Tuning a nanobody against the toxin RelE

The target was the toxin RelE from Clostridia, or possibly one domain of it, and the binder was a nanobody (VHH).

Target sequence: MRWTVKWFPEAVDNLENLDKSERKKVLKAALKLETDPLRYGKPLGEKLGLDLVGLRKINIQRYRLIYLPKEETVFVAVVAVGKREGLRVYKTAAKRIAEYRELTNNELKKLAGLLK

Starting nanobody: QVQLVESGGGLVQAGGSLRLSCAASGLTDSDSMMAWFRRAPGKEREFVAAISGKGRITYYADSVKGRFTISRDHAKNTVSLQMNSLRPEDTAVYYCAAARFFIYRGSLRDKEFDYWGQGTRVTVSA

Predicted complex (target, then binder):
């Protein structure tokens, strides 16, 4: 089963701000999300007291790639990329997901294929 | 709404160069990807090159690597495709496309793009 992987605009911005070598490593890891995103990476929902239910991470050296798989629609949303510095990347991901869920009806239609 | 208009197509001899341009209107900074596709006579439309919103991530089909360069001018909201060392097999209608979300995979497919231009014809003679 092949999953469609789409990136939040803010996650693309995170990726574009990395050095070229780190960006290449992150992109290589993200390609694996097309095949088995529910087994590749680790769940976050039991961690930290944040609203991270459904989110998963991939460790890439000092970086974390945070993503949301939606099994019902066979897609993955990449939510954030950041260095592992305490809880910062996880708080960023939680904030982005919450903000996207609060968007207007037109903006929600843009996200419908990602989050619902 | 979003409109994409290609220009720069024409007839060129093998080994020559040509620069395509795509003028975009209605796109915002939140749009994450623009691309070029092409369709040769009797074939399906195929991916050529893509570029991220800020232009730092570029991505090429194997058949054009080293010969084609995609670039983006944010001030004019245009995307260009510089085509060097052209071959007769590069003959096609070339399409500009845009997607709201960035997709990175081994081969991009046209169904992954939300907006399309009308196309510009490139003919490479022997």

The site on the target comprised a strand running from T4 to W7, the nearby loop residue R2, and a helical surface that included P9, V12, L15, E16, R23, L27, L31, E34 and L111. The nanobody's CDR2 loop sat around target E16, while its CDR3 loop lay against the strand and the neighboring helices. Residues are numbered sequentially along each chain, without an antibody numbering scheme.

All structures and changes in binding described here were computed, and none was measured. Each mutant was built on the running best and compared with it.

Mutant 1. Y104R replaced a CDR3 tyrosine that rested against target L27 and L31. Predicted binding was weaker, and the starting design remained the running best. The mutant could not be placed reliably on the target, so its contacts were unknown. A long, charged side chain was probably a poor match for these leucines.

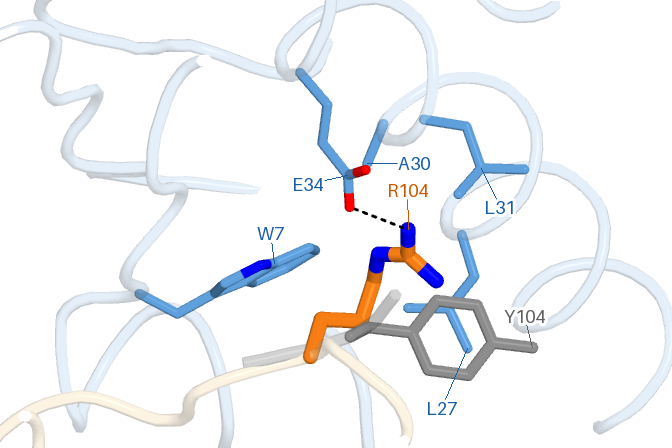
Y104R is shown with the old side chain in gray, the new one in orange, and target W7, L27, A30, L31 and E34 in blue. Dashes in these pictures mark polar contacts in a single prediction; some don't hold up in repeat predictions, and the text doesn't count them.

Mutant 2. S30R and S32Y together changed two CDR1 serines, neither of which had a lasting contact with the target. The modelled interaction got stronger, and both mutations were carried forward. R30 only grazed target P9 and L108, while Y32 found no consistent partner. Such light contact did little to explain the gain, and neither mutation could be credited alone.

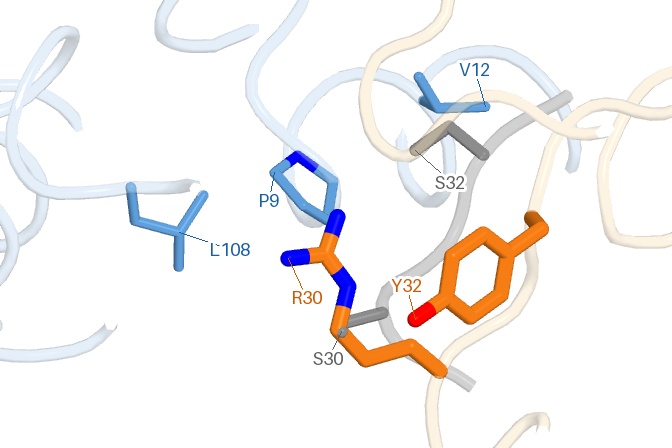
S30R and S32Y are shown with target P9, V12 and L108.

Mutant 3. S52G changed a CDR2 serine that hydrogen-bonded to target E16, and Y104K changed the CDR3 tyrosine lying on target L27 and L31. The pair was far inferior by the score and was dropped. No dependable model of the complex emerged. Removing the serine hydroxyl and putting a charge beside the leucines could each have contributed, but their effects could not be separated.

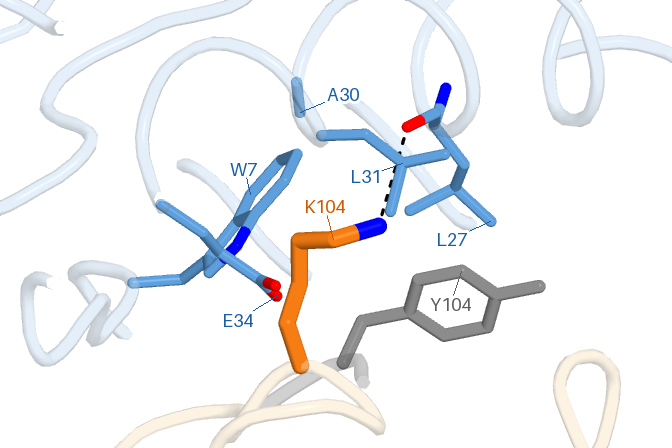
Y104K is shown with target W7, L27, A30, L31 and E34.

Mutant 4. Y104G removed the CDR3 side chain that touched target L27 and L31. Predicted binding was much stronger, and this mutant became the running best. G104 formed a main-chain hydrogen bond with the backbone of target V5. The backbones of binder R105 and G106 now bonded to target E34, and binder S107 settled against target T4. R105 gave up its salt bridge to E34 but also escaped the like charge of target R2. Glycine, being small and flexible, probably let the loop lie closer along the target strand, an arrangement apparently worth more than the tyrosine's hydrophobic contact.

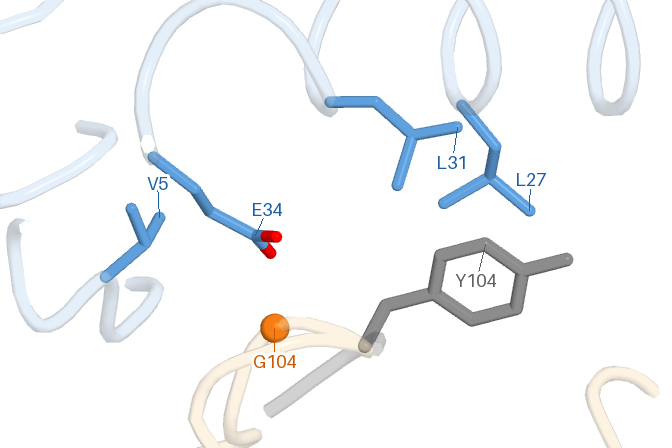
Y104G is shown with target V5, L27, L31 and E34.

Mutant 5. E112Q neutralized a CDR3 glutamate that lay against target K6 and formed a salt bridge with it. The mutation was predicted to destabilize the complex, so E112 stayed. Glutamine still touched K6 and hydrogen-bonded to it. Because the two side chains are nearly the same shape, the loss most likely reflected the missing negative charge opposite the lysine.

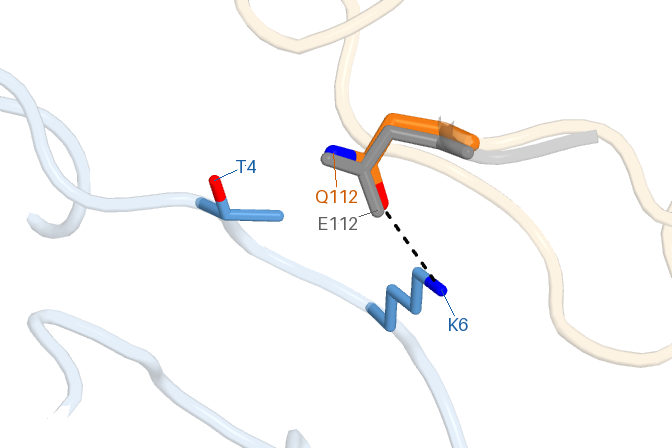
E112Q is shown with target T4 and K6.

Mutant 6. S52R put arginine in place of the CDR2 serine that hydrogen-bonded to target E16. The modelled interaction got much weaker, and the serine was kept. The mutant had no trustworthy placement on the target. Arginine can pair well with glutamate, but only if it has room, and this position probably could not accommodate so long a side chain.

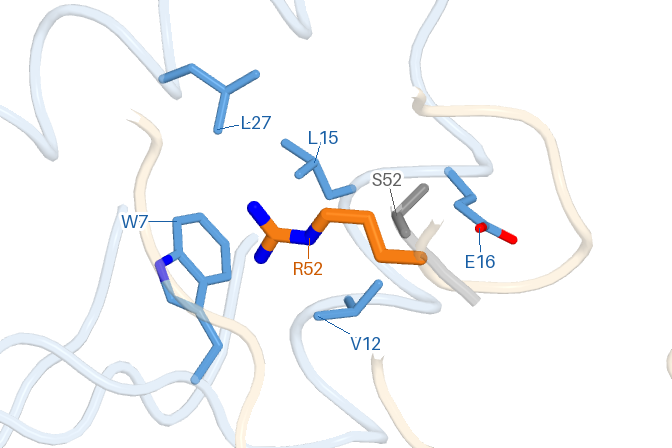
S52R is shown with target W7, V12, L15, E16 and L27.

Mutant 7. R56Y and S107F were made together. In CDR2, R56 had hydrogen-bonded with target E16 and leaned on E16 and R23; in CDR3, S107 had touched target T4 and bonded to the backbone of V5. The combination was expected to hurt greatly and was discarded. Y56 kept its backbone bond and contact with E16 but lost R23, and F107 merely brushed target R2. The backbone bonds from binder G104 to target V5 and from binder R105 to target E34 disappeared, as did a salt bridge from binder R100 to target E107. R105 regained its salt bridge with E34, while binder D31 came near the like charge of target D13. Both loops seemed disturbed, so the cost could not be assigned to either mutation.

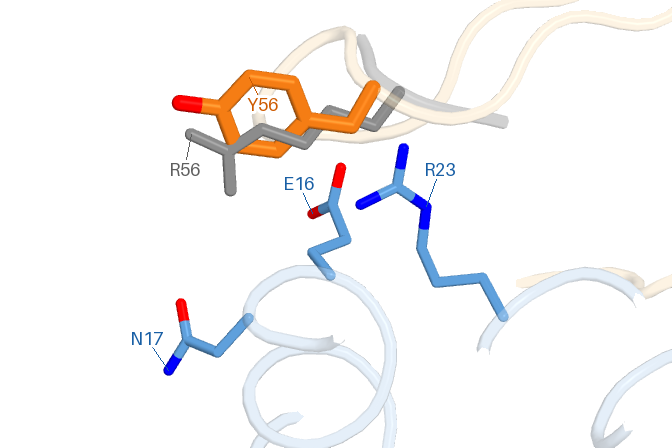
R56Y is shown with target E16, N17 and R23.

Mutant 8. I57Y altered a CDR2 isoleucine nestled against target L15, R23 and L27. Predicted binding was far weaker, leaving the running best unchanged. The bound arrangement was too uncertain to read contacts from. A plausible explanation was that this largely hydrophobic patch fitted a compact aliphatic group better than a long ring with a polar tip.

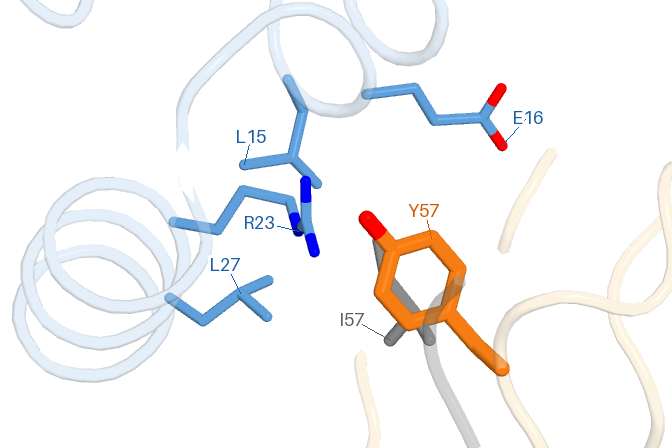
I57Y is shown with target L15, E16, R23 and L27.

Mutant 9. Y32N exchanged a CDR1 tyrosine that by now made glancing contact with target E107. By the score, the mutant was about level with the running best, and Y32 was retained. N32 had no persistent contact with the target, which suggested that the ring at this peripheral position contributed little.

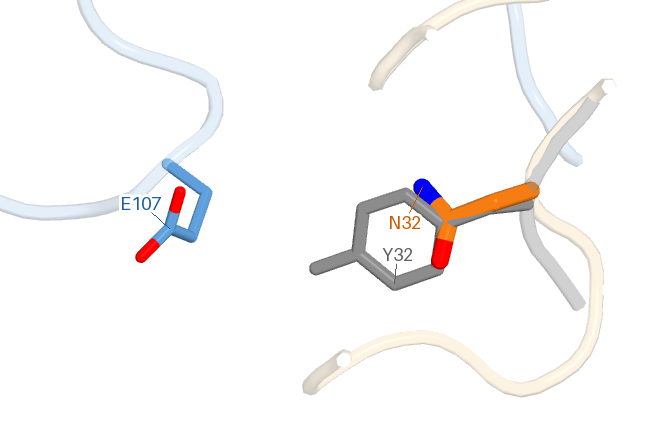
Y32N is shown with target E107.

Mutant 10. I103L swapped the CDR3 isoleucine resting on target K6 for its isomer. This was predicted to stabilize the complex, and L103 joined the running best. Leucine lay against the same lysine, while binder E112 stopped pressing on K6. The contacts gave no clear reason for the gain, although moving the side-chain branch farther from the backbone may have eased the fit.

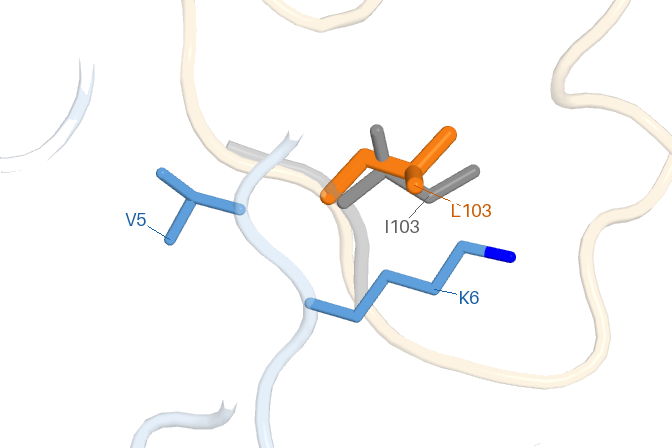
I103L is shown with target V5 and K6.

Mutant 11. K54H replaced a CDR2 lysine that formed a salt bridge with target D13, touched target E16 and bonded to E16 through its backbone. The mutant was inferior by the score and was set aside. Histidine preserved the contacts with E16, but the salt bridge vanished, along with the backbone bond from binder G55 to E16. Shorter and mostly uncharged, histidine probably offered less to this acidic patch.

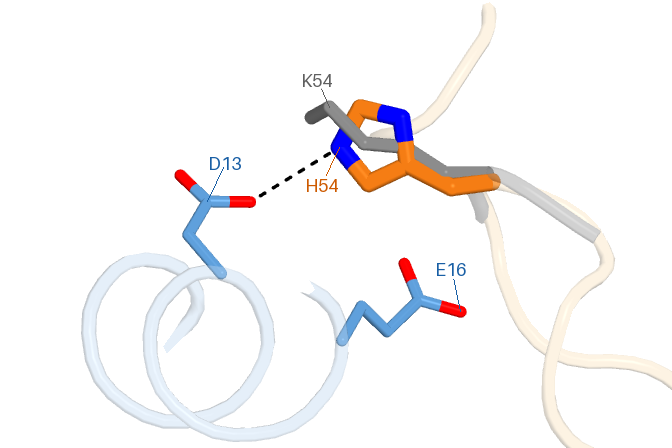
K54H is shown with target D13 and E16.

Mutant 12. G53P changed a CDR2 glycine that only skimmed target E16. The mutation was expected to help and was carried forward. P53 rested on target V12, and binder R30 now made firmer contact with target P9. The proline ring likely supplied a small hydrophobic surface for the valine, and it may also have stiffened the loop in a suitable shape.

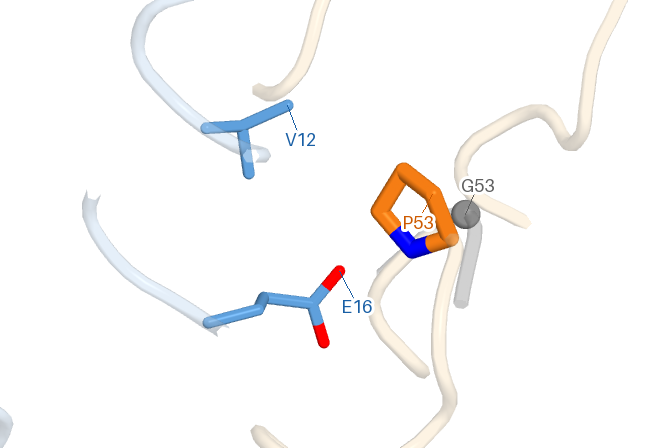
G53P is shown with target V12 and E16.

Mutant 13. R109F replaced a CDR3 arginine that hydrogen-bonded to target T4 and sat near the positive charge of target R2. Predicted binding was essentially unchanged, so R109 remained. Phenylalanine did not engage the target in any sustained way. The lost hydrogen bond and the relief from repulsion may have roughly cancelled.

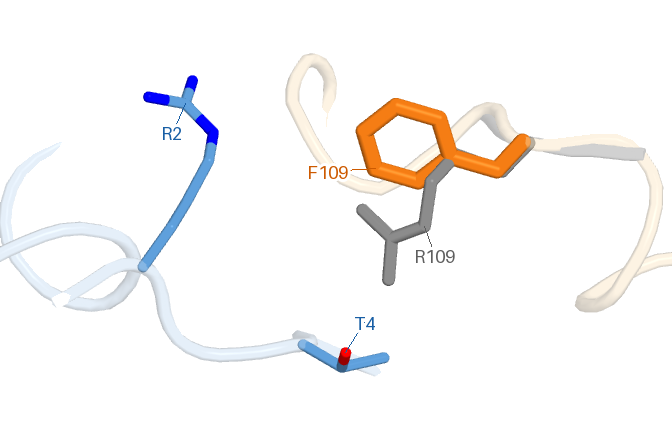
R109F is shown with target R2 and T4.

Mutant 14. F101L substituted leucine for the CDR3 phenylalanine that lay on target K6, P9 and L111. The modelled interaction stayed about the same, and the running best kept F101. Leucine reached the same target residues, suggesting that hydrophobic bulk served here whether or not it was aromatic.

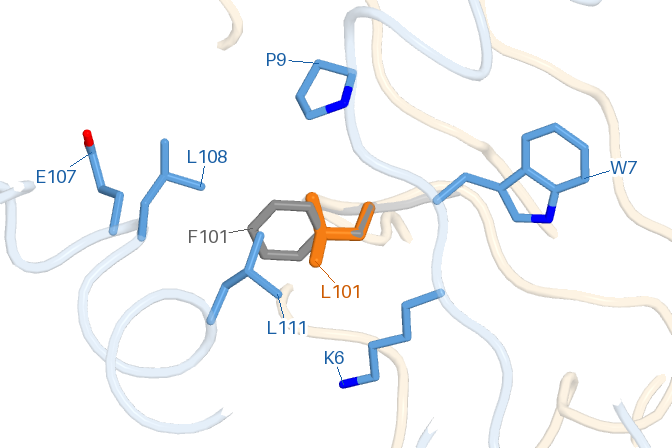
F101L is shown with target K6, W7, P9, E107, L108 and L111.

Mutant 15. G106Y added a ring to a CDR3 position whose backbone hydrogen-bonded to target R2 and E34. The predicted effect was close to neutral, and the mutation was not adopted. Y106 lay against target R2, L31 and E34, keeping the backbone bond to E34 but not the one to R2. Binder S107 also gained hydrogen bonds to E34. The added contacts may have been offset by the lost bond or by the cost of stripping water from charged groups.

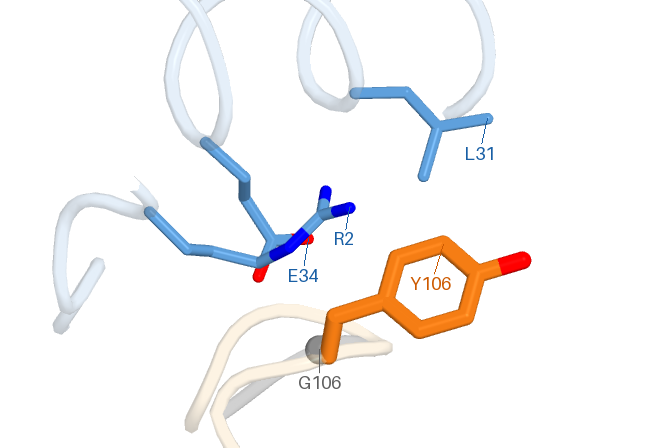
G106Y is shown with target R2, L31 and E34.

Mutant 16. S107L changed the CDR3 serine that touched target T4 and hydrogen-bonded to the backbone of target V5. Predicted binding was weaker, and S107 was kept. Leucine spread over target R2, T4, V5 and E34 but had no hydroxyl to bond with. The backbone bonds from binder G104 to V5 and from binder R105 to E34 were lost, as was the contact of binder R56 with target R23. The larger side chain probably pushed CDR3 out of its close alignment with the strand.

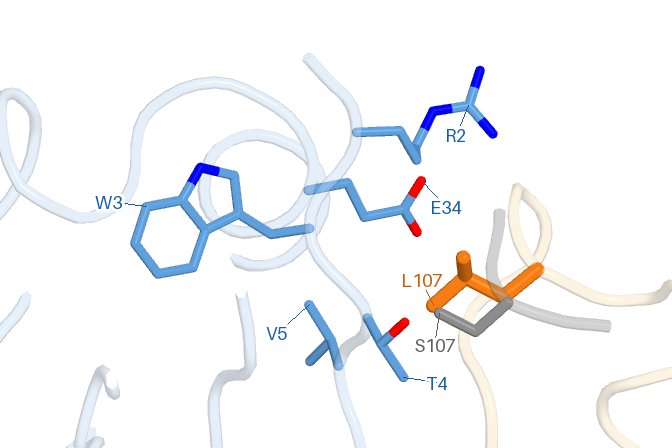
S107L is shown with target R2, W3, T4, V5 and E34.

Mutant 17. L103T put threonine in place of the CDR3 leucine lying on target K6. The change was predicted to destabilize the complex, so the leucine stayed. T103 made only faint contact with target V5 and W7, and binder G104 and R105 again lost their backbone bonds to target V5 and E34. Binder F102 gained contact with target L15 and L27, and binder R56 traded its packing against target R23 for a backbone hydrogen bond. Threonine was probably too short and polar to cover the lysine's hydrocarbon stem, allowing the loop to shift.

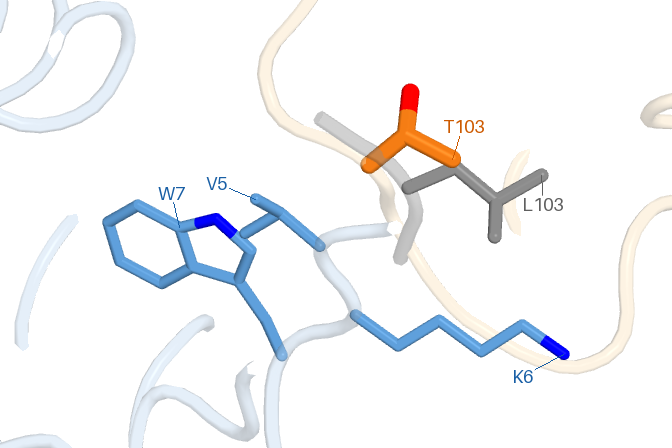
L103T is shown with target V5, K6 and W7.

The best design overall was mutant 12, which carried S30R, S32Y, G53P, I103L and Y104G. Its predicted binding was much stronger than that of the starting nanobody, and its interface was modelled with confidence.

Final nanobody: QVQLVESGGGLVQAGGSLRLSCAASGLTDRDYMMAWFRRAPGKEREFVAAISPKGRITYYADSVKGRFTISRDHAKNTVSLQMNSLRPEDTAVYYCAAARFFLGRGSLRDKEFDYWGQGTRVTVSA

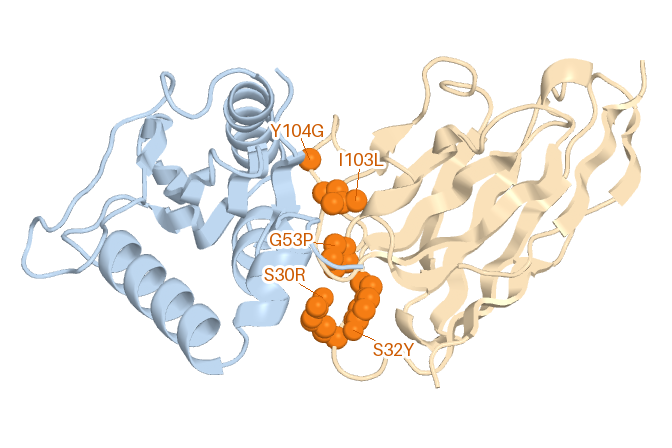
The final complex is shown with the target in pale blue, the binder in pale orange, and the side chains that differ from the start as orange spheres.

Against this target, the predictions favored a CDR3 that ran closely along the strand, with binder F102 and G104 pairing backbone to backbone with target W7 and V5, and the backbones of binder R105 and G106 meeting target E34. Glycine was the best residue tried at binder position 104, leucine at 103, and small, hydrogen-bonding serine at 107. Position 101 accepted either phenylalanine or leucine, while position 112 did better with a negative charge facing target K6.

In CDR2, the predictions favored a cluster of hydrogen bonds around target E16, supported by a small serine at binder position 52, a lysine at 54 and an arginine at 56, although the last was never varied alone. Compact hydrophobic residues completed this side, with binder P53 on target V12 and binder I57 on target L15, R23 and L27. In CDR1, R30 and Y32 were favored as a pair, though asparagine served about as well at 32. The substitutions tried at CDR3 positions 106 and 109 also made little difference.

The predictions disfavored bulky replacements at binder positions 52, 57 and 107, a long positive side chain at 104, a short polar one at 103, and loss of charge at 54 or 112. Extra side-chain contact did not by itself strengthen predicted binding, and every mutant seen to lose the backbone pairing with target V5 was inferior by the score.